Notes on an antibody Fv designed against a bacterial TfoX N-terminal domain-containing protein

The target is a bacterial TfoX N-terminal domain-containing protein, possibly just one domain of it: MTDSEAEYTRVGHHISGAEQSQMFGKPCFKTGGKAFVSYFQDAMVFKLTGDAHTRALALDGAQLFDPSGKGRAMKEWVQVPFAYKDLWPELASAARQYIGG

The starting design is an Fv with a heavy chain (HC) and a light chain (LC): VH: QVHLVQSGSELKKPGASVKVSCKASGYNFISLTMKWVRQAPGQGLEWMGWIIIVTGKPAYAQGFTGRFVFSLDTSVDTAFLEISSLKTEDTGIYYCATLIATPVPGDPGSLTIHSVWGRGTLVTVSS VL: QSVLTQPPSASGTPGQSVNISCSGSSSLMRRDTLYWYQQLPGTAPKLLIYRYDKRPSGVPDRFSGSKSDTSASLAISGLRSEDEADYYCATFDTSGSRMLFGGGTKLTVL

Structure prediction before any mutation:
């Protein structure tokens, strides 16, 4: 397990009510059956809206999540590199708030 | 519009210190990081690192982990670069920069990315 | 050490097209985090292209980007004298947790 995977796991487990799971074969955390974060290629991926989405997408090296690599990026999911791990808890909390419950 | 206003040029002797400021202003300014970029005379661009605005935690690129300090004063929306023990090879233009995302006109479900750069601060270190 | 390599110069005539290349390792270039910056003489850099081929609003469509496994290309069509500038590619280097600039290409419009 890489440092980025370990940090993703730590951040996800600190979100109240979050359960580690999978989304279309990709790791995720869910609450109430709704996925709100994932992990991909040394980055944490967050389901975001509003100001959190806008701010995260503007980070250098951030991008819309496109796990297939075929230009079918998921509009609400922002991939944020491990270099910004100090932002991961805040972004995970925003993602949790977005999905409600 | 978002603007980054940098402090004026500096002329220093080797061994001195300098503190460059970068004040953010304008409506809709929201950013998670501020970056610093150096350009020595006649040379290319060099990322020095960034500071995370929410936490004030800096990250420095290799080669910038000693005499360079990034800091913030969020009460006046200002980032700072401090260089201590100045050397003649520190001569160059120092830029602050960030990226922002805005809605695409006519497609509010999509975002476009823009860069915002200060005009640069020339630091000259000469005996 | 991770490196982005650009030709040091390029030239073209008004109305023509030019391509500026940027090459690196496959691990650097496979991510969707490559940027192109224009630096007009005496000014700060300006973002032209992000994520290999996306233009910020307001950047003319005569600037376009493309990629392969180990390279990216900035294409400038309909060259104008005001395009004379330095052009830098940049990418996020996950192995070094940093942005990495290419060495820059000086474009002359003759």

All structures and binding changes here are computed, not measured. Numbering is sequential along each chain and follows no antibody scheme. Binder residues are marked HC or LC, and unmarked residues belong to the target.

The starting design sits over the target loop holding Asp60 and Gly61. HC Lys35 forms a salt bridge with Asp60, while HC Leu99, LC Phe92 and LC Met99 gather around it. HC Trp50 lies against Ala83 and Tyr84, and HC Leu32 reaches Arg55, Leu59 and Leu87.

The HC K35H variant is built from the starting design and is predicted to be the weaker binder. Histidine hydrogen-bonds to Asp60, but the salt bridge goes, as does the contact between HC Val54 and Glu90. A shorter, mostly neutral side chain is probably a poorer partner for the carboxylate. Lysine stays.

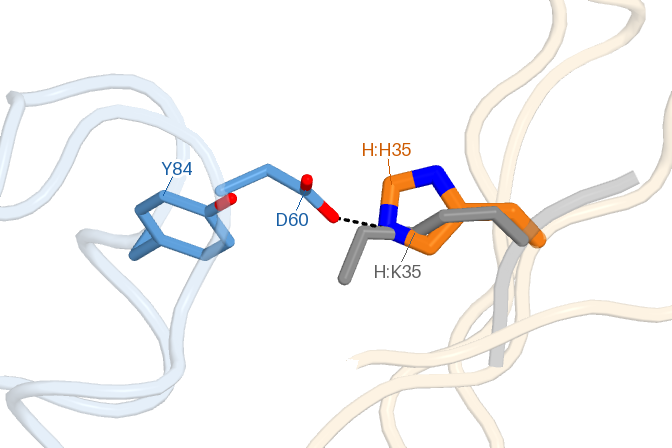
HC K35H, with the old side chain gray, the new one orange, and target Asp60 and Tyr84 blue. These views use one predicted model apiece and draw its polar contacts as dashes; a bond that most other predictions lack is treated as absent in the text.

Relative to the best design so far, HC L32E is expected to make a far poorer binder. The leucine in CDR-H1 rests against Arg55, Leu59 and Leu87. The glutamate variant cannot be placed reliably, so the cost of putting a charge beside two target leucines is only a plausible explanation. The change is dropped.

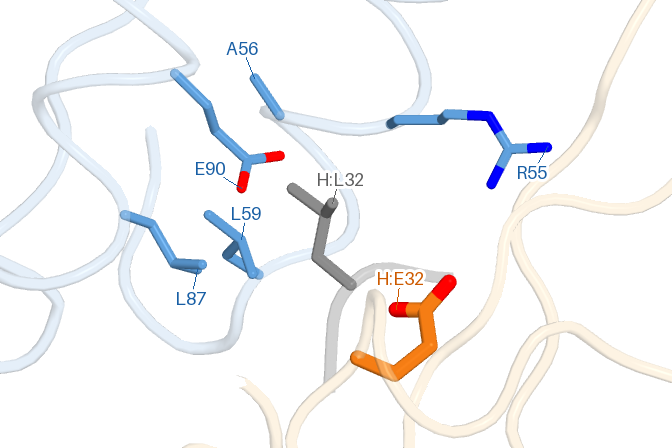
HC L32E with target Arg55, Leu59, Leu87 and Glu90.

After LC R31Q, the Fv is predicted to bind much as before. Neither arginine nor glutamine holds a lasting contact from this CDR-L1 position, so there seems little to gain or lose in this pose. Arginine stays.

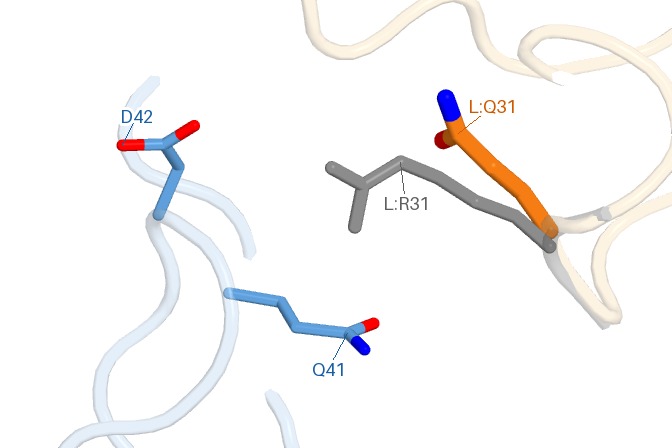
LC R31Q with target Gln41 and Asp42.

Modelling HC G109F suggests better binding to the target. The glycine in CDR-H3 only grazes Lys75, whereas phenylalanine lies against Thr49, His53, Lys75 and Glu76. The ring likely fills unused space, where the target's histidine ring and the carbon portions of its polar neighbours offer a packing surface. The change is carried forward.

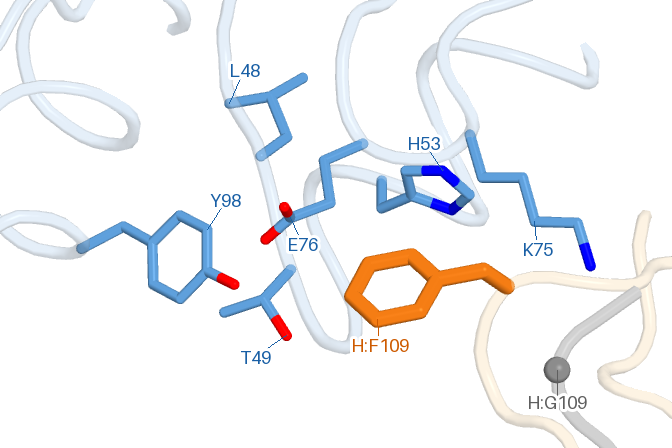
HC G109F with target Thr49, His53, Lys75 and Glu76.

Against the best design so far, HC T55I is computed to bind about the same. Threonine in CDR-H2 hardly reaches Asp86, while isoleucine meets both Asp86 and Leu87. HC Ser31 also picks up Arg55, but HC Leu32 loses Arg55, Leu59 and Leu87. The gains and losses may cancel, and this design is set aside.

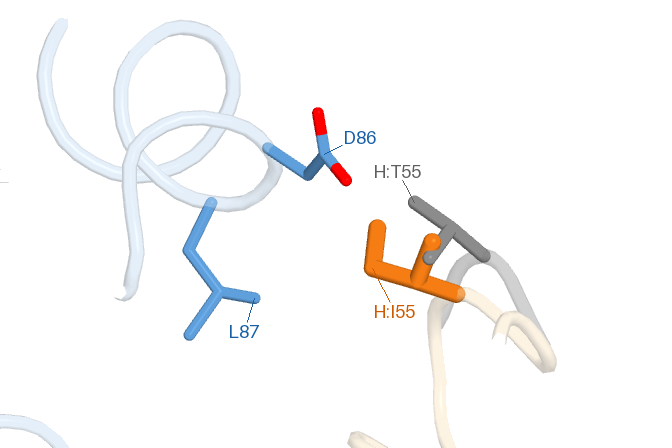
HC T55I with target Asp86 and Leu87.

The LC F92Y variant, built from the best design so far, is predicted to be much the weaker binder. Phenylalanine in CDR-L3 spans Asp60, Gly61, Pro81, Ala83 and Tyr84. Tyrosine adds a hydrogen bond to Asp60 but leaves Pro81, Ala83 and Tyr84. That bond apparently cannot repay the lost nonpolar contact, and phenylalanine stays.

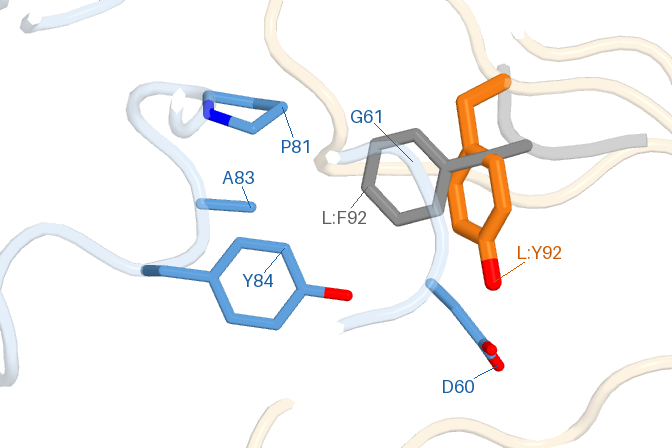
LC F92Y with target Asp60, Gly61, Pro81, Ala83 and Tyr84.

Relative to the best design so far, HC I30L makes a poorer binder in the model. The backbone of HC Ile30 hydrogen-bonds to Arg55, but leucine merely brushes that residue, and nearby HC Leu32 loses its contacts. Isoleucine's branching close to the backbone may help position CDR-H1, and it is retained.

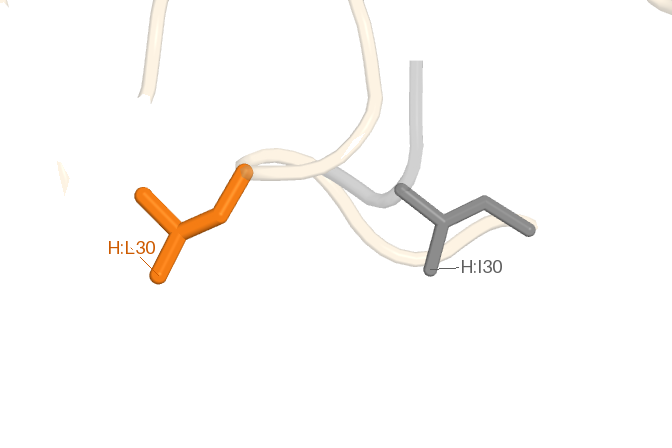
HC I30L, with the old binder laid onto the new pose.

After LC T33D, the Fv is expected to bind more loosely. Both residues sit against Gly61, so the contacts do not explain the result. An added negative charge near the Asp60 loop is one possible cause. Threonine stays.

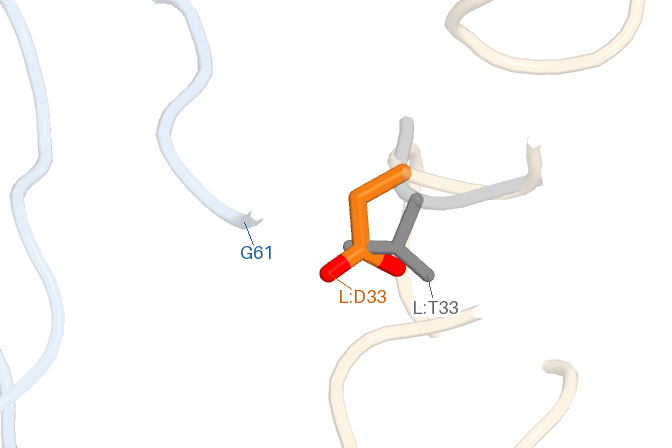
LC T33D with target Gly61.

Modelling LC D32N suggests better binding. Aspartate hydrogen-bonds to Gln63, while asparagine only skims it. Next door, however, LC Arg31 now leans on Gln41, forms a salt bridge with Asp42 and makes a backbone hydrogen bond to Gln63. The benefit seems indirect, with the neutral amide letting CDR-L1 settle differently. The change joins HC G109F.

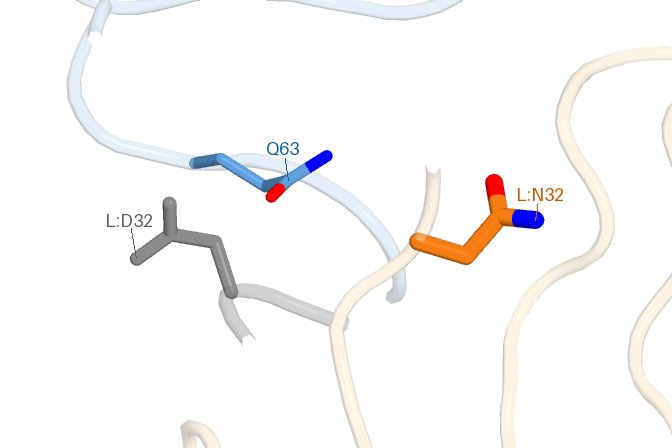
LC D32N with target Gln63, the old binder laid onto the new pose.

Applied to this updated design, HC T55I is predicted to bind better. Isoleucine again turns a marginal touch on Asp86 into contact with Asp86 and Leu87, and HC Ile52 gains Tyr84. HC Ile30 loses its hydrogen bond to Arg55, and HC Leu32 loses Arg55 and Leu59, though this time no Leu87 contact is lost. Fuller hydrophobic cover of Tyr84 and Leu87 may be why the same change fares differently here. It is carried forward.

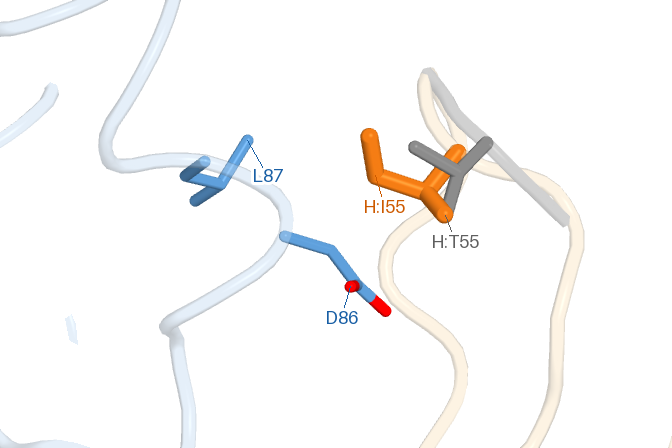
HC T55I beside target Asp86 and Leu87.

The LC F92H variant is built from the best design so far and is computed to be a far weaker binder. Histidine keeps Asp60 and Gly61 but gives up Pro81 and Ala83. LC Tyr35 gains a hydrogen bond to Asp60, and LC Arg51 one to the Leu57 backbone, while HC Ala101 leaves Thr54 and both LC Arg31 and LC Thr33 leave Gln63. The smaller, polar ring probably suits this patch poorly, and it is dropped.

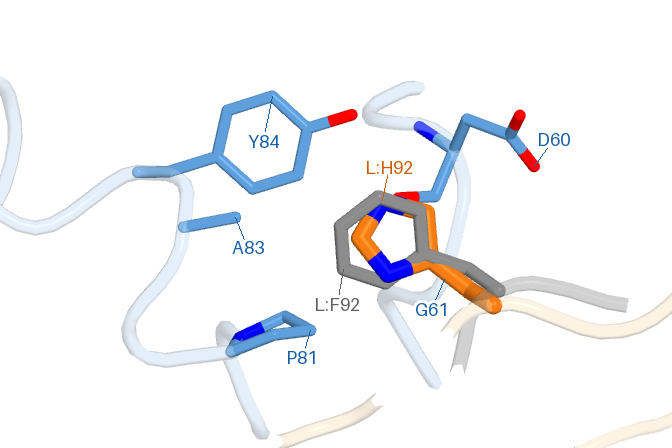
LC F92H with target Asp60, Gly61, Pro81, Ala83 and Tyr84.

Relative to the best design so far, HC T33H is predicted to make a poorer binder. Threonine scarcely meets Leu59 and Tyr84, and histidine presses against both. The added contact does not account for the decline, though crowding or burial of polar ring atoms might. Threonine stays.

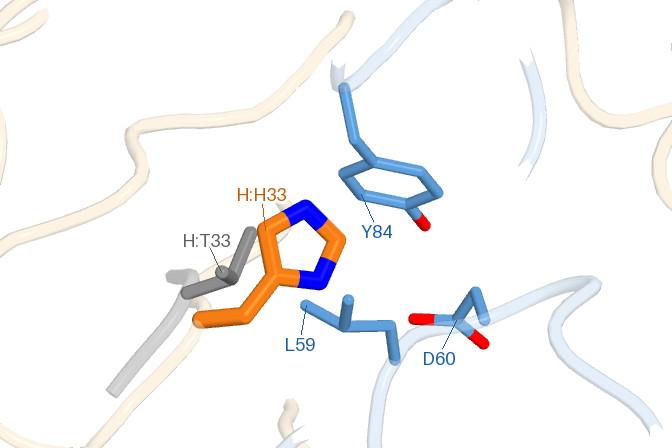
HC T33H with target Leu59, Asp60 and Tyr84.

After LC R31E, the Fv is expected to bind about as before. The salt bridge with Asp42 disappears, but the Gln41 contact and the backbone hydrogen bond to Gln63 survive, and HC Ser31 gains Arg55. Tolerance of a reversed charge implies that this salt bridge contributes little. The change is not kept.

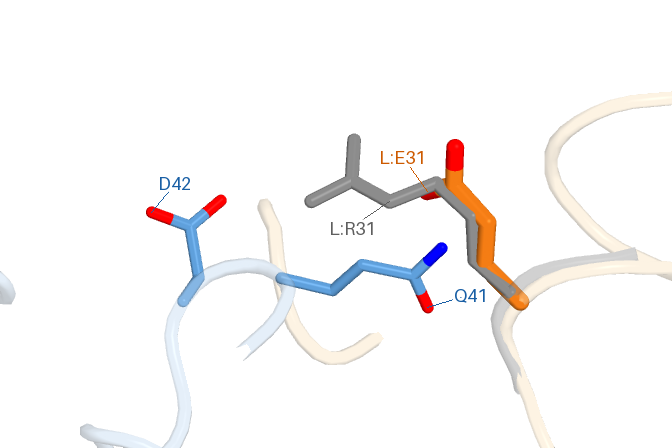
LC R31E with target Gln41 and Asp42.

Modelling LC F92Y again, on the best design so far, suggests poorer binding. This time tyrosine holds Gly61, Pro81 and Ala83 but loses Asp60, while HC Pro103 gains Thr54. Keeping Pro81 and Ala83 may explain why the penalty is smaller than before. Neither substitute tried here spans the whole patch, and phenylalanine remains.

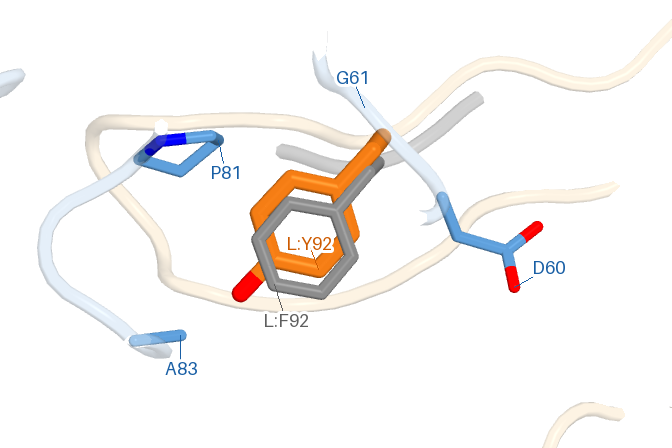
LC F92Y with target Asp60, Gly61, Pro81 and Ala83.

Against the best design so far, HC K35N is predicted to bind far worse. Asparagine offers Asp60 only a hydrogen bond in place of lysine's salt bridge and close packing. HC Thr33 gains a hydrogen bond to Tyr84 and HC Trp50 reaches Asp60, while HC Ile52 loses Leu87. As with histidine, a neutral partner appears insufficient, so lysine stays.

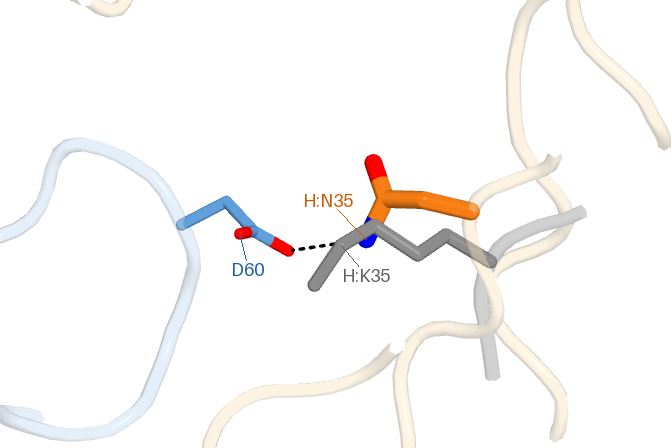
HC K35N with target Asp60.

The best design overall carries HC G109F, LC D32N and HC T55I. It is predicted to bind far better than the start, and its interface is modelled with confidence.

Final design: VH: QVHLVQSGSELKKPGASVKVSCKASGYNFISLTMKWVRQAPGQGLEWMGWIIIVIGKPAYAQGFTGRFVFSLDTSVDTAFLEISSLKTEDTGIYYCATLIATPVPGDPFSLTIHSVWGRGTLVTVSS VL: QSVLTQPPSASGTPGQSVNISCSGSSSLMRRNTLYWYQQLPGTAPKLLIYRYDKRPSGVPDRFSGSKSDTSASLAISGLRSEDEADYYCATFDTSGSRMLFGGGTKLTVL

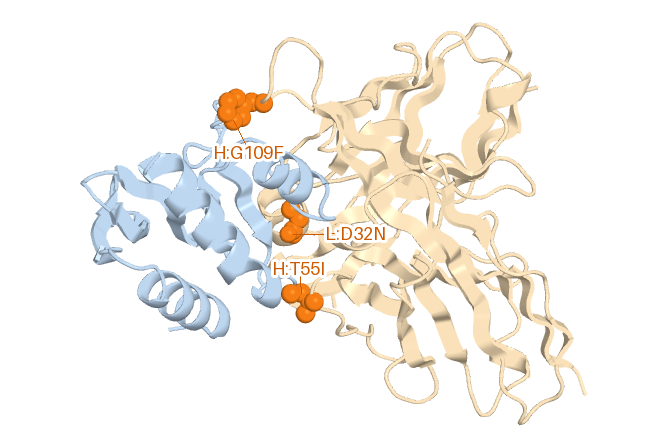
The final complex, with the target pale blue, the binder pale orange, and side chains that differ from the start as orange spheres.

The predictions favor a binder centred on target Asp60, with a long, positive lysine at HC 35 to pair with it and a nonpolar phenylalanine at LC 92 bridging to Pro81 and Ala83. Around that centre they favor hydrophobic cover: an aromatic ring at HC 109 against Thr49, His53, Lys75 and Glu76, and HC Trp50, HC Ile52 and HC Ile55 along the stretch from Ala83 to Leu87. A neutral asparagine at LC 32 seems to bring its loop onto Gln41 and Gln63, and isoleucine at HC 55 helps only in the design that already has it. The charge at LC 31 matters little.

The predictions disfavor acidic side chains at HC 32 and LC 33, leucine at HC 30, histidine at HC 33 and more polar rings at LC 92. In these models, a new hydrogen bond to Asp60 never makes up for losing its salt bridge or the nonpolar contact beside it.